Q: A phenylalanine sits in a loop just ahead of a helix in the target, a DUF5675 domain-containing protein from Cyclobacteriaceae.

The target sequence: MKLLLLRRYGKKETRGILYRDNRPLCRTLEPPAAKLAQLPCLPEGEYLLQLAYRDSKGWYLMLHCPGRAIKGRIFPLFQGQHFRNLCISPVTAYRENGRFSKLAFLQLMDKIEAWTAEGEEISIEIRSLQTQTIPKPWSSQKVLSA

The starting minibinder: GEEVDIANFSDDEFEDFLLRLMRKFGLSISDYSGEGLEAFYDFAKRRAKNGPVSESELVAFLRYLARNPDLFSLDQ

Computed backbone of the complex, before any changes:
Amino acid sequence: MKLLLLRRYGKKETRGILYRDNRPLCRTLEPPAAKLAQLPCLPEGEYLLQLAYRDSKGWYLMLHCPGRAIKGRIFPLFQGQHFRNLCISPVTAYRENGRFSKLAFLQLMDKIEAWTAEGEEISIEIRSLQTQTIPKPWSSQKVLSA
Amino acid sequence: GEEVDIANFSDDEFEDFLLRLMRKFGLSISDYSGEGLEAFYDFAKRRAKNGPVSESELVAFLRYLARNPDLFSLDQ
């Protein structure tokens, strides 16, 4: 199955909505579009979405593109933490630097776990709804992943 | 029944409380939308203004939200 992350780059934060079959699943937050930053947000394009585990995090979602070294993740944004590069954080609301990211992440994890258990291979396409004032996100490519 | 004092919970404390409450009463986070969880938060905070709140009343509202998922869809 294929999910769509539709994001809008902003100066304070990048806000998005994750969709399945044109139905919204959750809101997301990502780092702000930095004027000089090379890669604050995972580049637009298509990624495989897989359950992953680390001792320091527990379970999370990894985003990767075969044949490329760049990897992203879906993981909660906890109160008082800064945005992390290449990280997409589910939230229930955008206000107050994202609320309630742990709950929104667990809701999404339950869906991904269920679909994976059914044998679904899951991909995500990342696109923007940017209007005019897009900072240069990087210097080398206009099309990033397959 | 059991009462809890949640008036001064941070957002992180409220998230942990809700997860414990759901585990205790066999509720699933996947039965709720994000808007439904925000509605629960608002309900719980309003009840908390009058002192400790009943866990059974909170659970009753959670069950109501699970039975009425379309009231709080992002599709609106």

Where do they meet?

A: The binder's first two helices and the loop between them face that residue, target Phe100, and the helix after it, while the binder's tail reaches target Pro24. All structures and binding effects here are computed, not measured.

Q: The first design makes Ile6→Val, away from the interface, and Leu74→Phe, where the tail leucine grazes target Pro24. Is predicted binding worse?

A: No, it is better, and this becomes the parent, the base for further substitutions. Phe74 spreads across target Ile17, Pro24, Leu25, Cys26 and Arg27. Val6 makes no lasting contact, so the broad ring is the likelier cause.

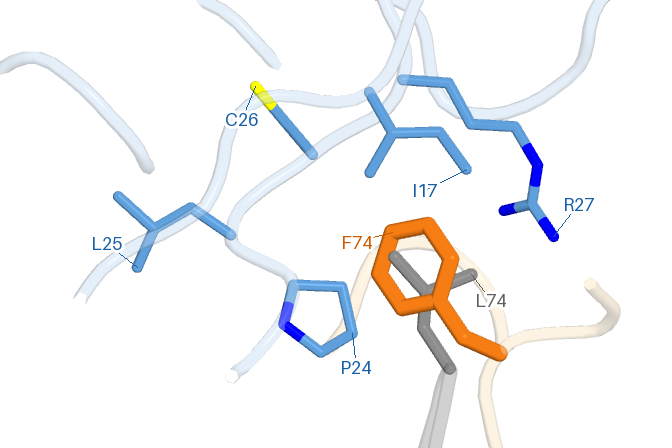
Leu74→Phe by Ile17 and Pro24 through Arg27, with the old side chain gray, the new orange and target residues blue. The close-ups each come from a single predicted structure, whose polar contacts are dashed; the description keeps to bonds found in a majority of the models.

Q: Next come Glu15→Lys and Glu38→Asp. Glu15, in helix 1, hydrogen-bonds to the target backbone at Ser101, Lys102 and Leu103. Glu38, in helix 2, hydrogen-bonds to target Thr92, touches Ala93 and Phe100, and pairs with Arg95 and Arg99. Predicted gain, loss or wash?

A: A large loss, with no reliable placement of the binder. Glu15 probably caps the target helix, whose exposed backbone amides suit a carboxylate but not lysine, though Asp38 may contribute.

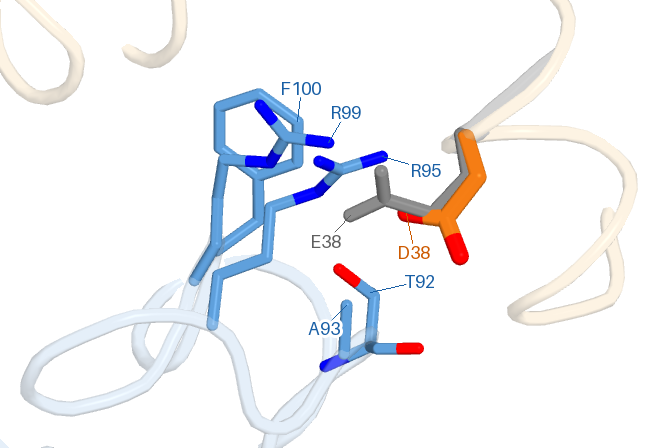
Glu38→Asp laid onto the parent's pose, near target Thr92, Arg95 and Arg99.

Q: In the binder's loop, Ser30 hydrogen-bonds to target Asp110, and Tyr32's backbone to Gln107. Do Ser30→His, Tyr32→Arg and Glu38→Gln make a better or worse binder?

A: A far worse one in the prediction, which leaves its position uncertain. Glutamine cannot form Glu38's salt bridges, but the loop substitutions could matter as much.

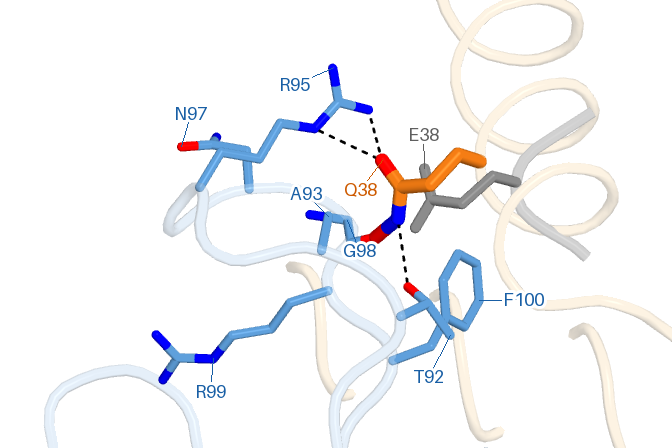
Glu38→Gln near target Thr92, Arg95, Arg99 and Phe100.

Q: In helix 1, Phe14 rests against target Phe100 and Leu18 brushes Leu103. Do Phe14→Val, Leu18→Ile, Tyr32→His and Glu38→Asp give the target a stronger partner?

A: No, a weaker one is predicted. Val14 and Ile18 meet those same residues, and His32 keeps the backbone bond. Asp38 retains both salt bridges but loses target Thr92, Ala93 and Phe100, suggesting that length matters alongside charge.

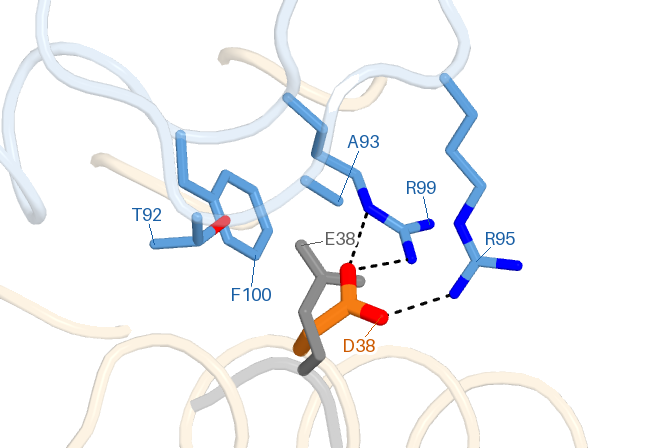
Glu38→Asp beside target Thr92, Ala93, Arg95, Arg99 and Phe100.

Q: Binder Ser10 skims target Gln79, and Asp11 lies against Arg99 and Phe100. Is binding preserved with Ser10→Leu, Asp11→Val, Glu38→Ile and Phe74→Leu?

A: No, predicted binding is reduced. Val11 touches target Gln79 and Phe100, but Leu10 and Leu74 hold nothing steadily. Ile38 keeps the packing without the hydrogen bond or salt bridges. Losing that acid and the tail's ring probably both hurt.

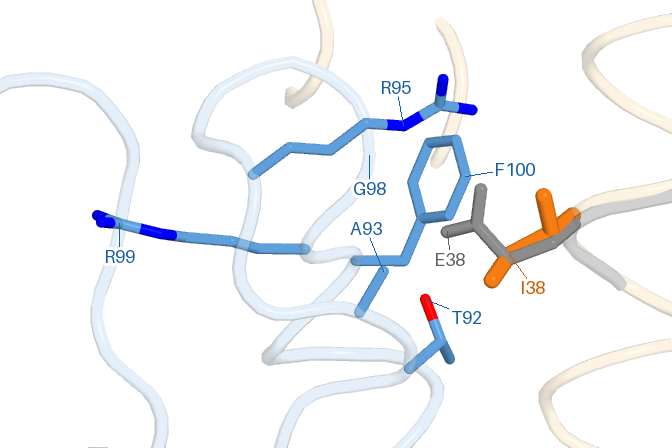
Glu38→Ile among target Thr92, Ala93, Arg95, Arg99 and Phe100.

Q: Binder Leu19 contacts target Leu103 and Leu106, Ile29 contacts Leu103 and Gln107, and Asn50 is off the interface. Tell me whether Leu19→Ile, Ile29→Tyr and Asn50→Asp affect binding.

A: They seem to: predicted binding improves, and all are kept. Ile19 holds the same leucines, while Tyr29 extends to target Leu106 and Asp110, plausibly covering more of the helix. Binder Asp11 also gains a salt bridge to Arg99.

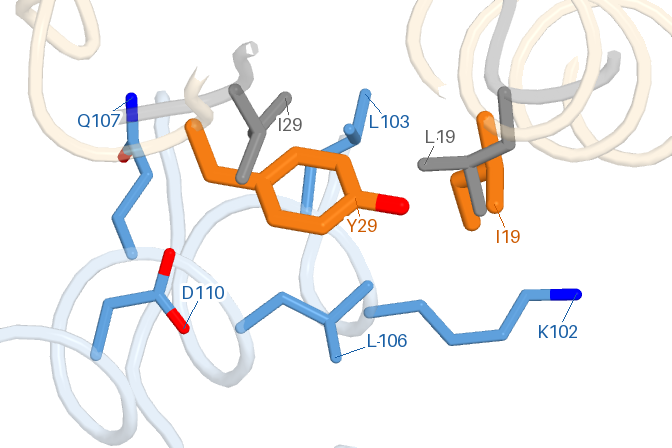
Ile29→Tyr and Leu19→Ile along target Leu103, Leu106, Gln107 and Asp110.

Q: Now Tyr29→Phe alters that ring, and Asp75→Ser replaces a tail residue just short of target Arg27. Is this design worse?

A: No, it is predicted to be better and becomes the parent. Phe29 keeps the same neighbours, though not its backbone bond to Gln107. Ser75 hydrogen-bonds to Arg27 through backbone and side chain, which may explain the gain.

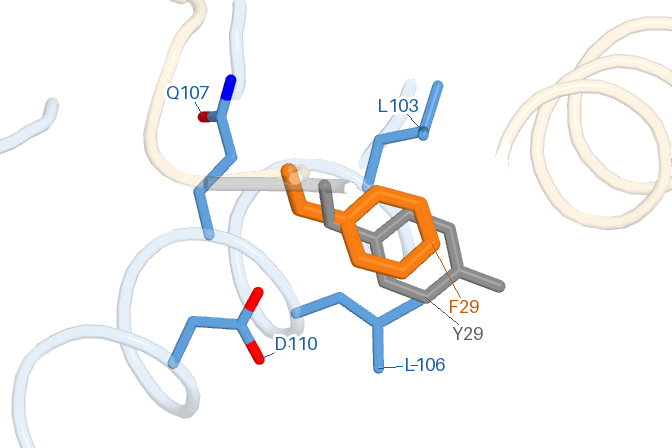
Tyr29→Phe against target Leu103, Leu106, Gln107 and Asp110.

Q: Binder Ser30 now touches target Lys111, Gly34 in helix 2 grazes Thr92 and Gln107, and Ser56 has no partner. Ser30→Asn, Gly34→Pro and Ser56→Asp: gain, loss or wash?

A: A predicted gain, carried forward. Asn30 adds a hydrogen bond to the target's Gln107 backbone. Pro34 settles against Thr92 and may stiffen the start of its own helix, although Glu38 loses its Thr92 bond.

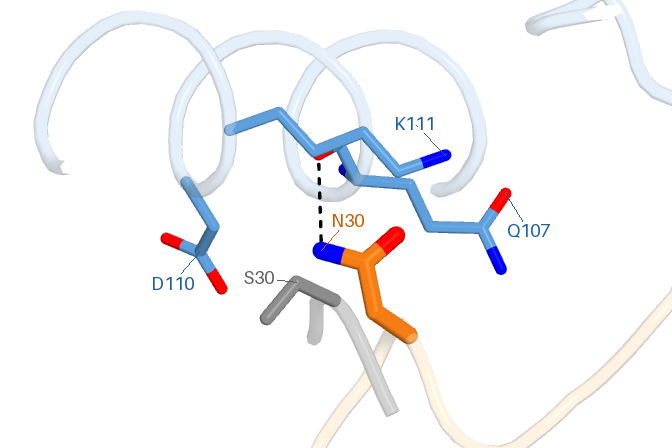
Ser30→Asn beside target Gln107, Asp110 and Lys111.

Q: Binder Asp12 touches target Gln79 and pairs with Lys102, Phe14 meets Phe100, and Tyr32's backbone bonds to Gln107. Better or worse with Asp12→Asn, Phe14→His and Tyr32→Arg?

A: Far worse, by prediction. Arg32 keeps the backbone bond, but Asn12 loses the salt bridge and His14 scarcely reaches Phe100. Helix 1 probably suffers from losing both charge pairing and nonpolar contact.

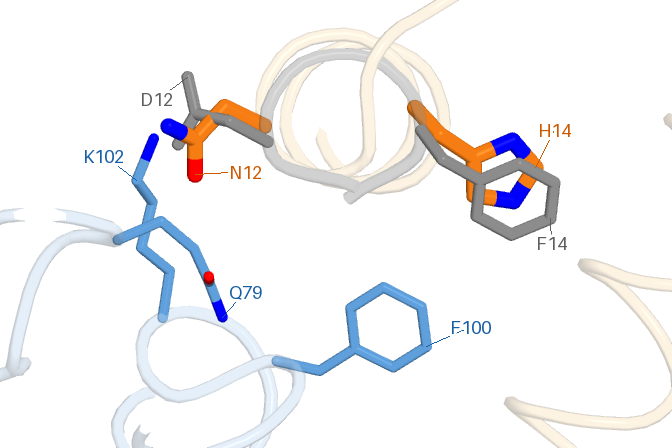
Asp12→Asn and Phe14→His near target Gln79, Phe100 and Lys102.

Q: Do Glu15→Tyr and Asn30→Lys, replacing residues that bond to the backbone at either end of the target helix, give a stronger partner?

A: No, a much weaker one is expected, with no dependable binding arrangement. Tyrosine probably cannot cap the helix as glutamate does, and Lys30 might repel target Lys111.

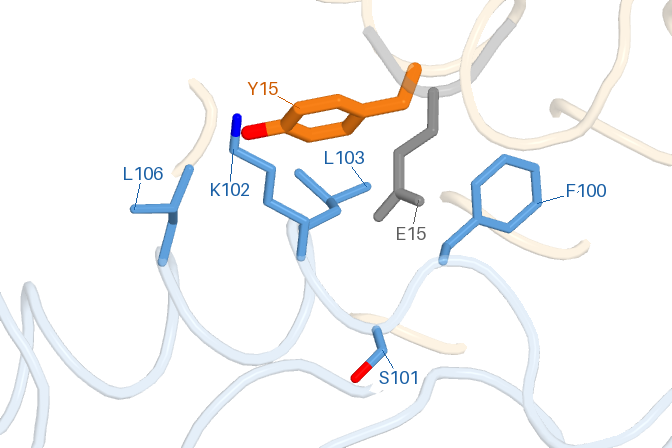
Glu15→Tyr by target Phe100, Ser101, Lys102 and Leu103.

Q: Binder Leu18 only brushes target Leu103, while Leu65, Asp70 and Leu71 in helix 3 have no steady target contact. Is binding preserved with Leu18→Trp, Leu65→Ala, Asp70→Leu and Leu71→Tyr?

A: No, the predicted drop is large. Trp18 gains contact with target Phe100 and Leu103, so the contacts don't explain it. The binder's own core may be disturbed.

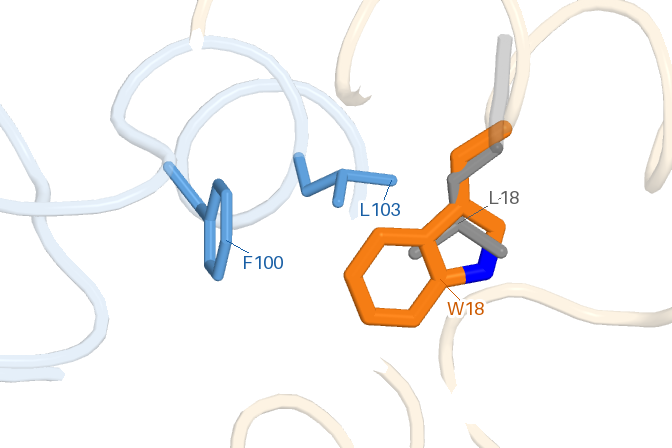
Leu18→Trp beside target Phe100 and Leu103.

Q: Binder Phe29 lies along target Leu103, Leu106 and Gln107; Glu3, Pro69 and Ser73 are off the interface. Do Glu3→Ser, Phe29→Tyr, Pro69→Ala and Ser73→Pro affect binding?

A: They seem to: modelled binding improves, making this the parent. Tyr29 matches the phenylalanine's contacts, and since swaps in both directions accompany gains, the hydroxyl probably matters little. Binder Ser75 and Gln76 gain bonds to target Arg27 and Tyr19, perhaps because Ala69 and Pro73 reposition the tail.

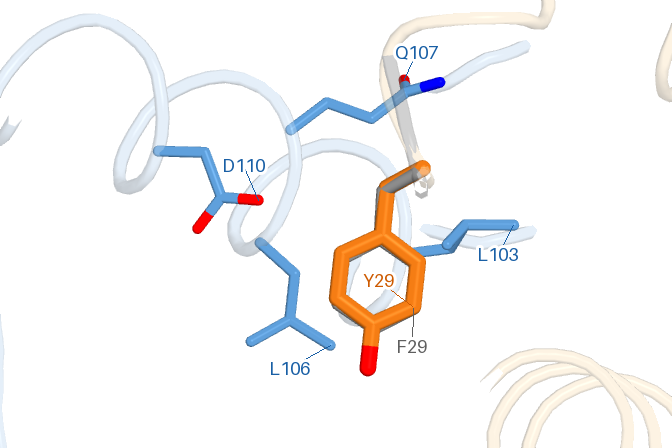
Phe29→Tyr along target Leu103, Leu106, Gln107 and Asp110.

Q: Binder Asp70 has no partner, and Ser75's backbone bonds to target Arg27. Is the design with Asp70→Glu and Ser75→Asn worse?

A: No, it is predicted to be about equivalent, and the parent stays. Asn75 keeps the bond, which needs no particular side chain, and Glu70 remains out of contact.

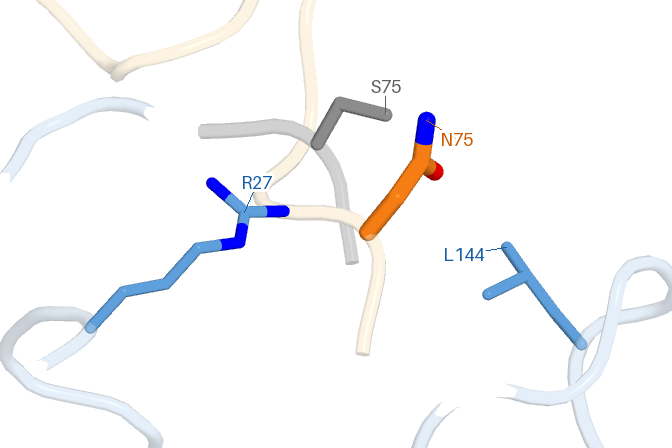
Ser75→Asn near target Arg27 and Leu144.

Q: Binder Asp11 pairs with target Arg99, Ile19 contacts Lys102, Leu103 and Leu106, and Tyr41 in helix 2 covers Arg99 and Phe100. Asp11→Asn, Ile19→Thr and Tyr41→Glu: gain, loss or wash?

A: A large predicted loss. Asn11 hydrogen-bonds to target Gln79, Glu96 and Arg99, and Glu41 pairs with Arg99, but Thr19 hardly reaches its neighbours, and binder Glu35 and Ser75 let go of Arg27. New polar bonds apparently cannot repay lost nonpolar bulk.

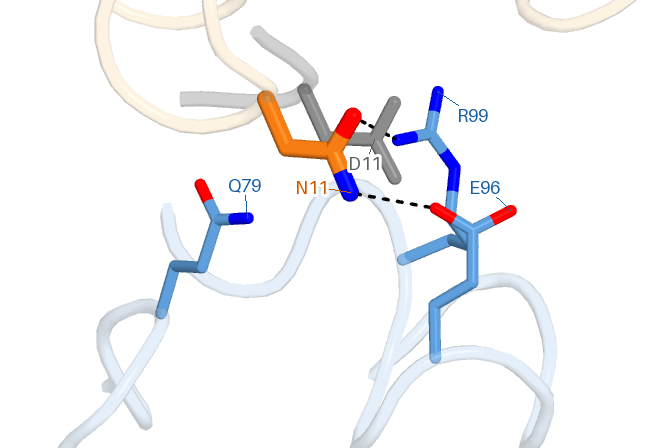
Asp11→Asn among target Gln79, Glu96 and Arg99.

Q: Binder Asn30 bonds to target Gln107 and Lys111, Leu37 in helix 2 touches Leu103, and Phe74 covers the patch around Pro24. Better or worse with Asn30→Gly, Leu37→His and Phe74→Tyr?

A: Far worse in the model. Gly30 offers only a backbone bond to target Asp110, Tyr74 loses Ile17, and His37 puts a polar ring against Leu103. Any of these could be responsible.

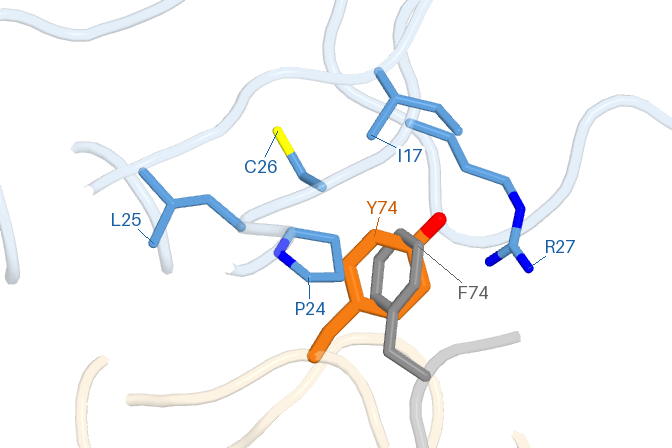
Phe74→Tyr by target Ile17 and Pro24 through Arg27.

Q: Do Phe14→Trp, facing target Phe100, Asn30→Thr, facing Gln107, and Leu37→Asn, facing Leu103, give a stronger partner?

A: No, a much weaker one is predicted. Trp14 still meets Phe100, and Asn37 hydrogen-bonds to target Thr92 and Gln107. However, Thr30 lacks the asparagine's bonds, and binder Tyr29 loses Leu103 and its Gln107 bond, suggesting a displaced loop.

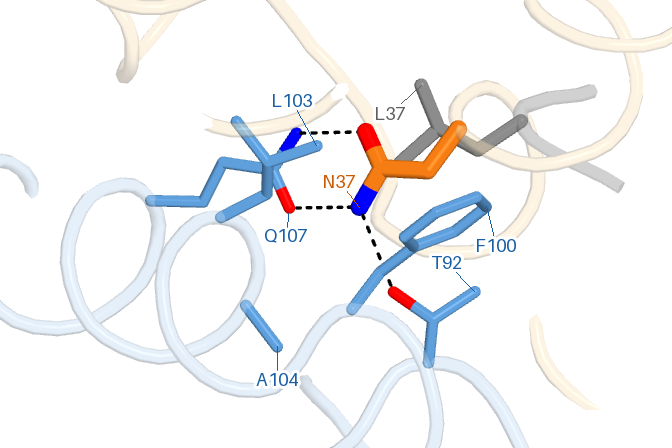
Leu37→Asn among target Thr92, Phe100, Leu103 and Gln107.

Q: Which design is best overall?

A: The parent that introduces Ser3, Ala69 and Pro73 and restores Tyr29. It also carries Val6, Ile19, Asn30, Pro34, Asp50, Asp56, Phe74 and Ser75. It is predicted to bind far better than the start, through a confidently modelled interface.

Its sequence: GESVDVANFSDDEFEDFLIRLMRKFGLSYNDYSPEGLEAFYDFAKRRAKDGPVSEDELVAFLRYLARNADLFPFSQ

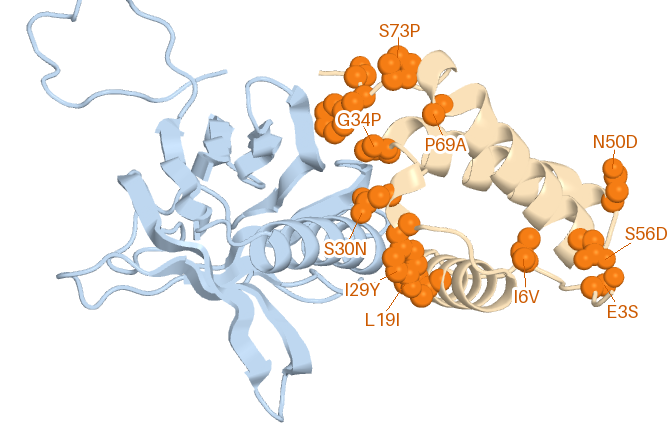
The final complex, target pale blue and binder pale orange, with side chains that differ from the start as orange spheres.

Q: What does this target want from a binder?

A: The predictions favor nonpolar cover for target Phe100, Leu103 and Leu106, from binder Phe14, Leu18, Ile19, Leu37, Tyr41 and either Phe or Tyr at 29. They favor Glu15 capping the target helix, Asn30 bonding farther along it, and acids facing target Arg99 and Lys102, notably a full-length Glu38. In the tail, they favor Phe74 on the patch around target Pro24, with Ser or Asn at 75.

They disfavor designs that replace Glu15, shorten or neutralize Glu38, or put polar side chains at 14, 19 or 37, even when new hydrogen bonds appear. Because substitutions always come in groups here, each single-position preference remains an inference.